The starting design is a 76-residue helical minibinder that lies across a β-sheet and the neighbouring loops of its target, a DUF2141 domain-containing protein from Pseudomonadota. Every structure and binding outcome here is computed, and none is measured.

Target sequence: MKKIFVSLIATLLSTAAMADWVAYGDKVTLDAVQNTLPGGQQYHIETIPAGVYRFRIDPASVGVNNNTGGENATKSLTAAMFVFNRADATHKAESFYYGINNPRGAQEIIHAVPVNAGVDLFLEEWNRADNTGSVTVIIEKWE

Starting binder: SGYYRSVYMALKPMVERLDIEEGRKALIMLHILEKQFAALTRAIREGASPEEIERLKMQFDVFAEDLIQTLRRLYQ

Folding the sequences together gives this model.
Amino acid sequence: MKKIFVSLIATLLSTAAMADWVAYGDKVTLDAVQNTLPGGQQYHIETIPAGVYRFRIDPASVGVNNNTGGENATKSLTAAMFVFNRADATHKAESFYYGINNPRGAQEIIHAVPVNAGVDLFLEEWNRADNTGSVTVIIEKWE
Amino acid sequence: SGYYRSVYMALKPMVERLDIEEGRKALIMLHILEKQFAALTRAIREGASPEEIERLKMQFDVFAEDLIQTLRRLYQ
């Protein structure tokens, strides 16, 4: 009786203590020229496993400035994301397109991956050649 | 607005018939182009300045050309 209760309590406490947003891989830094579409290259993650993920802008990001913003322009802290949820016998393949920015306090995207997914991170700017700076994306998994 | 809608509607099915893995950059570019079309349409409807409208047209054209070149490579 006592050993069963102690083991159950320890199991419950261990489970509760481990439920949190945990860093998934390294932070992803998107360069204002290299990672900007059109013309540049998205940062591609071939596979993230099933789970629930959070994507947010690192508040320490340098920010992206293009020359059309002038000397007083506020640097942009916005990224784009494409997620391709892959199929299995019970889940349909499905693609999602997100903007990650601070519209009305939303600095994060929470996305559920039922099977596995591909992820592309990038910047959108029609004329990337004179851009400077970067945006860093933090990826976390609910564990 | 007729021209920009026609360009988008012509490119959309060409992208959507691709395998998503192989055509994902084209699909990304299509989503961007849809947003550019919506922004241009909204700007015209809301009476934005001629300068703003011309800027949005140029932006659409740059993204559309990149998508067209991407599709040419994929369909070779």
């Amino acid at each position: 009786m006592k050993k069963i209760f102690v083991s159950l309590i320890a199991t419950l406490l261990s489970t509760a203590a481990m439920a949190d947003w945990v860093a998934y891989g390294d932070k992803v830094t998107l360069d204002a020229v290299q990672n900007t579409l059109p013309g540049g290259q998205q940062y591609h993650i071939e596979t993230i496993p099933a789970g629930v993920y959070r994507f947010r802008i690192d508040p320490a990001s340098v920010g992206v400035n293009n020359n059309t913003g002038g000397e007083n322009a506020t640097k942009s802290l916005t990224a784009a994301m494409f997620v391709f949820n892959r199929a299995d016998a019970t889940h349909k393949a499905e693609s999602f397109y997100y903007g990650i920015n601070n519209p009305r306090g939303a600095q994060e995207i929470i996305h559920a991956v039922p099977v596995n997914a591909g992820v592309d991170l990038f910047l959108e700017e029609w004329n990337r050649a004179d851009n400077t700076g970067s945006v860093t994306v933090i990826i976390e998994k609910w564990e | 607005s007729g021209y920009y809608r026609s360009v988008y509607m012509a490119l959309k099915p060409m992208v959507e018939r691709l395998d998503i893995e192989e055509g994902r950059k084209a699909l990304i570019m299509l989503h961007i182009l849809e947003k550019q079309f919506a922004a241009l349409t909204r700007a015209i409807r809301e009476g934005a300045s001629p300068e703003e409208i011309e800027r949005l047209k140029m932006q659409f054209d740059v993204f559309a050309e990149d998508l067209i070149q991407t599709l040419r490579r994929l369909y070779q």

The binder's second helix makes most of the contacts. Its I28 sits against target F82, D120 and F122, while R24 and K35 form salt bridges on either side. The loop before this helix covers target F84, and the third helix rests on target P38 and W126. Each variant is ranked against the parent sequence, meaning the best design so far.

## Positions 27 and 31

What does L27→Q + H31→M do to the second helix? In the parent sequence, L27 touches target F82 and H31 lies against target Y97.

Computed binding goes down. Q27 still meets F82, and M31 reaches both rings. A polar amide may be a poorer partner for F82 than leucine, but the effects of the two changes cannot be separated.

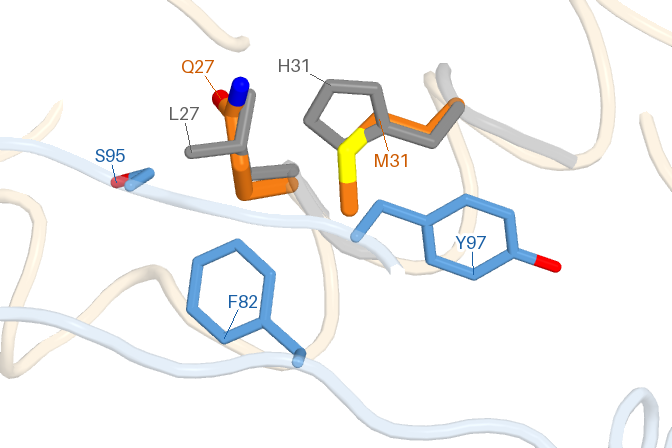
L27→Q + H31→M beside target F82, S95 and Y97, with old side chains in gray, new ones in orange and target residues in blue. Only one of the repeated predictions is pictured each time, with dashes for its possible hydrogen bonds; the text follows the consensus of the predictions, so the two can differ.

## An isomer at 20

Does I20→L matter, in a binder loop where isoleucine rests on target F84?

It does, and predicted binding is weaker. Leucine keeps F84 and adds target A93, so the contacts alone do not explain the drop.

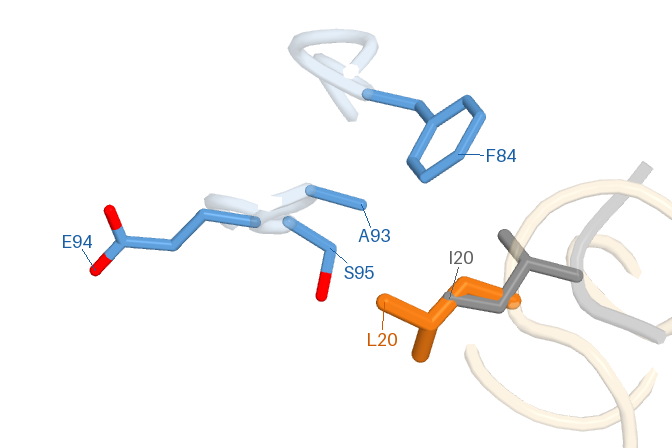
I20→L near target F84, A93 and S95.

## Positions 21 and 24

How does E21→V + R24→L fare? Binder E21 touches target F84 and pairs with R86, though it also lies near the like-charged E46. Binder R24 hydrogen-bonds to target H44 and forms a salt bridge with D120.

Computed binding falls sharply, and the binder can no longer be placed reliably. Losing both salt bridges is a plausible cause, since neither hydrophobic replacement can pair with a charge.

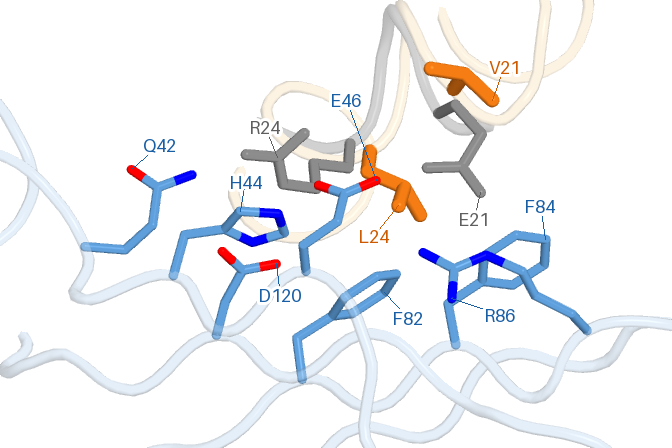
E21→V + R24→L laid onto the parent's pose, with target H44, F84, R86 and D120.

## Proline at 28

What follows from I28→P, where isoleucine nestles against target F82, D120 and F122?

Predicted binding is far weaker, with no dependable arrangement of the complex. Proline lacks the backbone hydrogen-bond donor that a helix uses, so it probably distorts the second helix while also removing central packing.

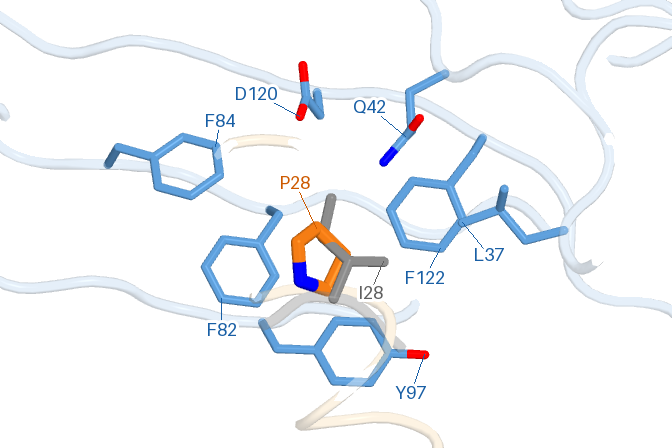
I28→P among target F82, D120 and F122.

## Positions 20 and 21

How does the binder's loop respond to I20→L + E21→P? Both original residues touch target F84, and E21 also pairs with target R86.

Computed binding drops a long way. L20 stays on F84 and binder I32 picks up target L37, but P21 has no consistent partner. Because I20→L alone costs less, proline likely adds to the damage by removing the salt bridge or reshaping the loop.

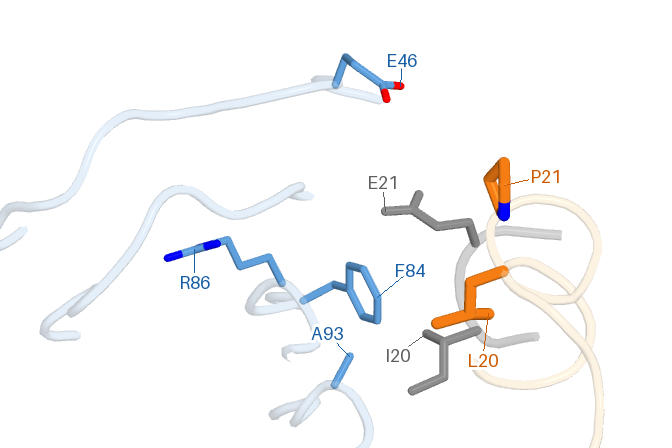
I20→L + E21→P near target E46, F84, R86 and A93.

## Valine at 32

What is the effect of I32→V, which trims one carbon from a side chain lying against target E124?

The variant's predicted binding is weaker. Valine still touches E124, though it may fill the space less snugly.

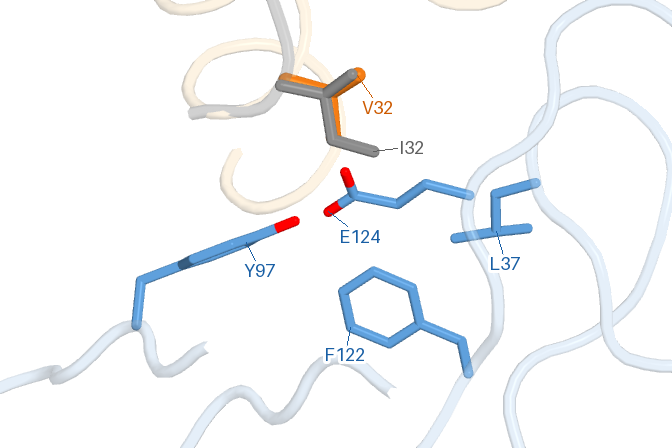
I32→V with target L37, Y97, F122 and E124.

## Arginine at 35

Binder K35 forms a salt bridge with target E124. What happens with K35→R, which keeps the charge?

Computed binding goes up, and this variant becomes the parent sequence. Arginine retains the salt bridge and adds a hydrogen bond to target Y97. Its broad guanidinium group probably helps by serving both partners at once.

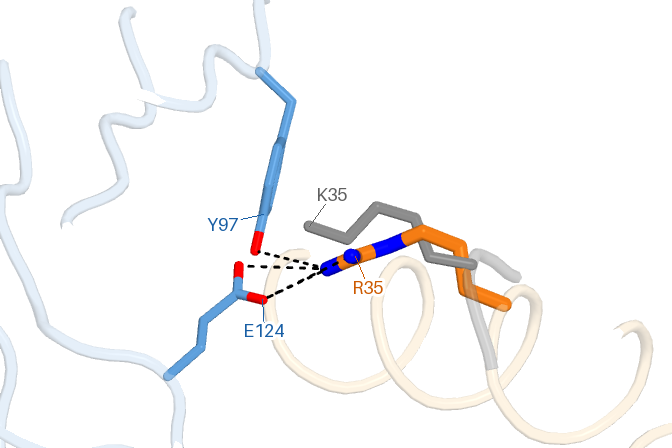
K35→R beside target Y97 and E124.

## Glutamine at 24

What does R24→Q do at the spot where arginine engages target H44 and D120?

Predicted binding is much weaker, and the binder's placement becomes uncertain. Glutamine can hydrogen-bond but is shorter and neutral, which suggests that this site depends on arginine's reach, its charge or both.

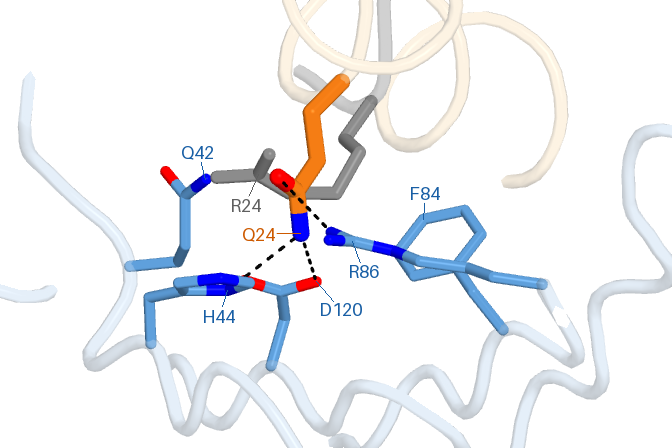
R24→Q near target Q42, H44 and D120.

## Methionine at 21

Binder E21 lies on target F84, attracted by R86 and presumably repelled by E46. Which way does E21→M tip the balance?

Computed binding goes down. Methionine rests against F84 and R86 but cannot form the salt bridge. That pairing seems to be worth more than any relief from the nearby negative charge.

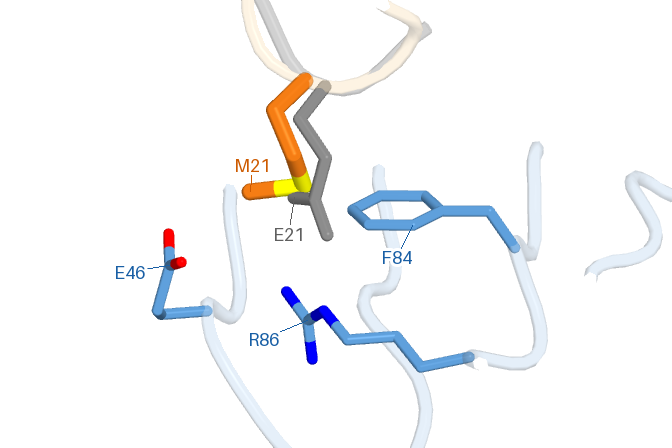
E21→M with target E46, F84 and R86.

## Positions 21 and 28

What comes of E21→K + I28→F? In the parent sequence, E21 pairs with target R86, while I28 touches target F82, Y97, D120 and F122.

The loss in computed binding is large, and no reliable complex emerges. Lysine would face the positive R86 and phenylalanine may crowd the centre, so either or both could be responsible.

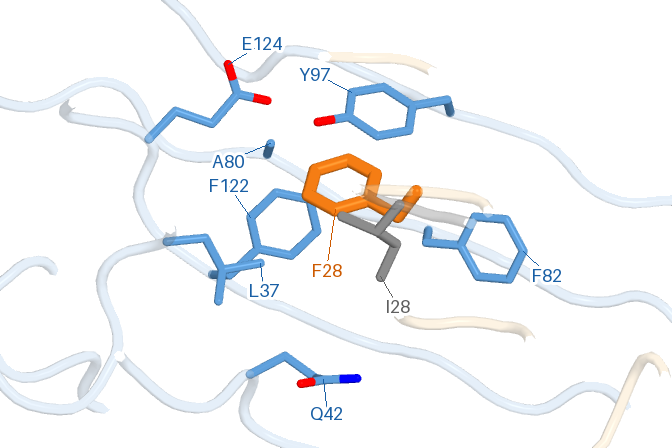
I28→F laid onto the parent's pose, among target F82, Y97 and F122.

## Positions 27 and 63

What comes of changing two helices with L27→H + F63→L? Binder L27 touches target F82, and F63 lies against target L37, P38 and W126.

Predicted binding is stronger, and both changes carry forward. H27 has no consistent contact here, and L63 keeps only P38. Elsewhere, binder E21 gains packing against target R86 and binder I28 against target Q42, while binder M58 loses W126. A smaller residue at 63 may let the binder settle differently, though neither change can take the credit alone.

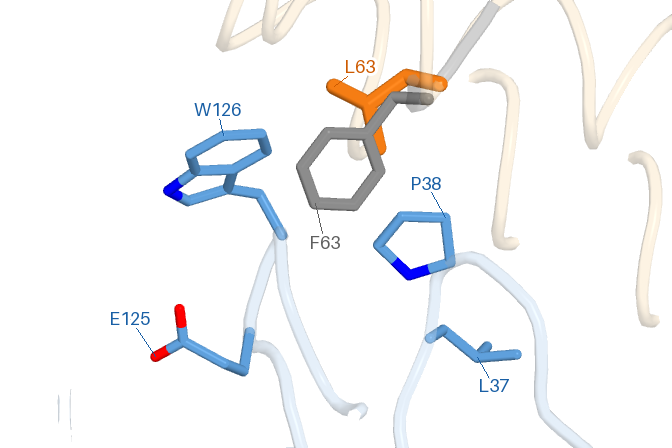
F63→L near target L37, P38 and W126.

## Threonine at 63

Binder L63 now touches only target P38. How does L63→T compare?

Computed binding rises, so threonine joins the parent sequence. It keeps the P38 contact, while binder M58 regains target W126 and binder R35 recovers its hydrogen bond to target Y97. The compact side chain probably leaves room for these other contacts to form.

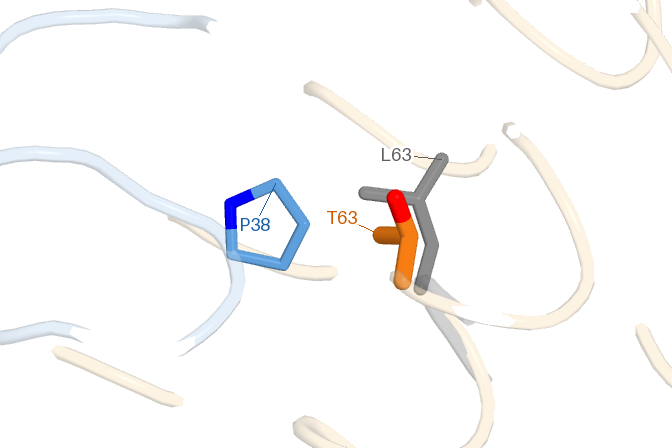
L63→T beside target P38.

## Arginine at 20

What does I20→R do, now that isoleucine touches both target F82 and F84?

It weakens predicted binding. Arginine keeps F84 and hydrogen-bonds to target S95, but loses F82. The polar contact apparently does not make up for isoleucine's fit against the rings.

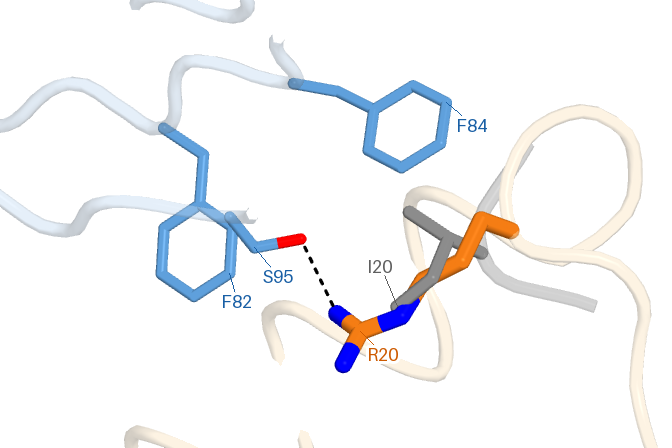
I20→R with target F82, F84 and S95.

## Tyrosine at 28

How does the centre respond to I28→Y? Isoleucine here meets target Q42, F82, D120 and F122.

Computed binding goes down steeply. Yet tyrosine keeps those partners, adds target L37 and Y97, and hydrogen-bonds to Q42 and D120, while binder R24 gains F82. The contacts do not account for the loss, although crowding by the ring is a possible cause.

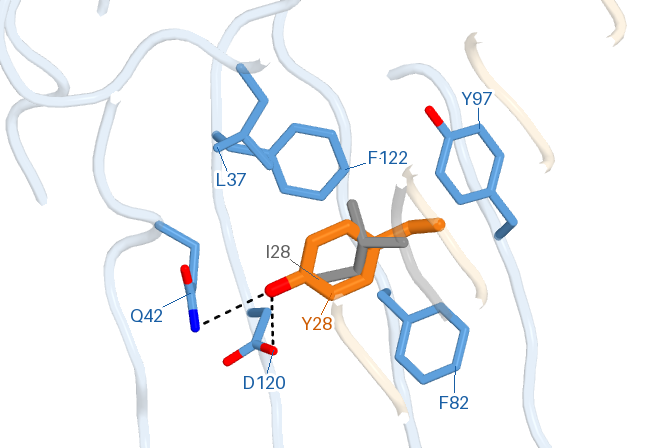
I28→Y among target Q42, F82, Y97, D120 and F122.

## Arginine at 14

Does M14→R make a difference in the binder's first helix, where methionine has no lasting contact with the target?

Predicted binding is about the same, and the parent sequence keeps methionine. Arginine finds no regular partner either, as expected for a position outside the interface.

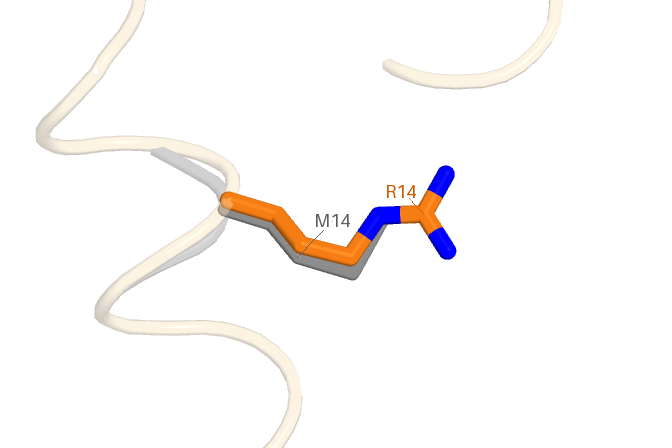
M14→R, with no target residue close enough to be drawn.

## Positions 31 and 63

Where does H31→F + T63→W rank? Binder H31 lies on target Y97, and T63 on target P38.

Its computed binding is far below the parent's. F31 stays on Y97, while W63 spreads across target L37, P38 and E124. Too much bulk at 63 would fit the earlier variants, but the change at 31 may also contribute.

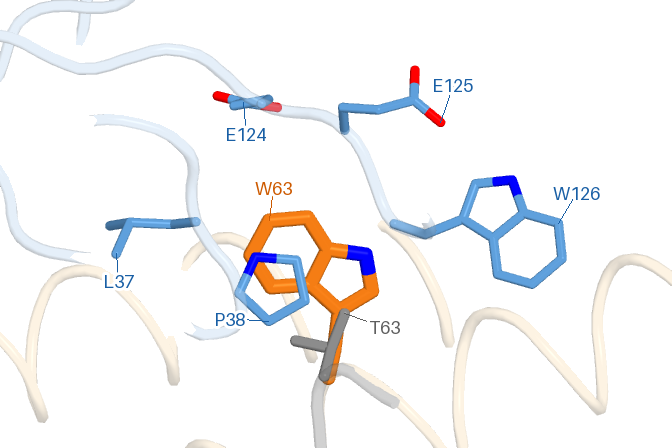
T63→W near target L37, P38, E124 and W126.

## What the predictions favor

The best design is the L63→T variant, which differs from the start by L27→H + K35→R + F63→T. Its predicted binding is far stronger than the starting design's, and its interface is modelled with confidence.

Final binder: SGYYRSVYMALKPMVERLDIEEGRKAHIMLHILERQFAALTRAIREGASPEEIERLKMQFDVTAEDLIQTLRRLYQ

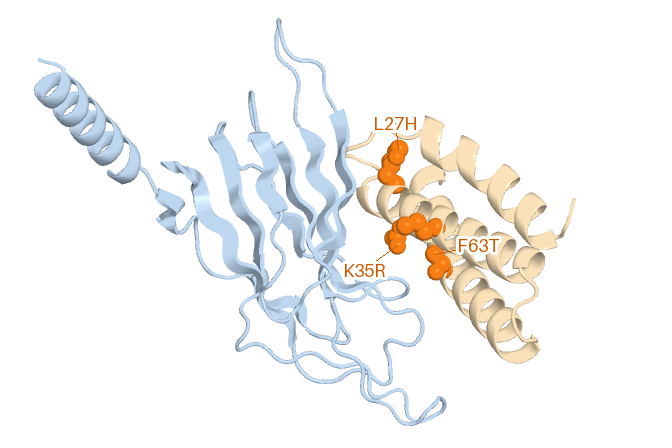
The final complex, with the target in pale blue, the binder in pale orange and side chains that differ from the start as orange spheres.

The predictions favor a medium-sized hydrophobic residue at the centre, with binder I28 against target F82 and F122. Isoleucine is also preferred at binder positions 20 and 32, where even close relatives lower computed binding. Around this packing, the target's charges call for matching partners: binder E21 for target R86, binder R24 for target D120 and nearby H44, and binder R35 for target E124 and nearby Y97.

On the third helix, a small residue such as threonine at 63 suits target P38, while binder M58, Q59 and V62 cover target W126. Binder H27 and H31 touch target F82 and Y97 in the final model, though neither position is tested alone.

The predictions argue against proline in the contact loop or second helix, against removing the salt bridges, and against large aromatic rings at 28 and probably 63, even when those rings touch more of the target.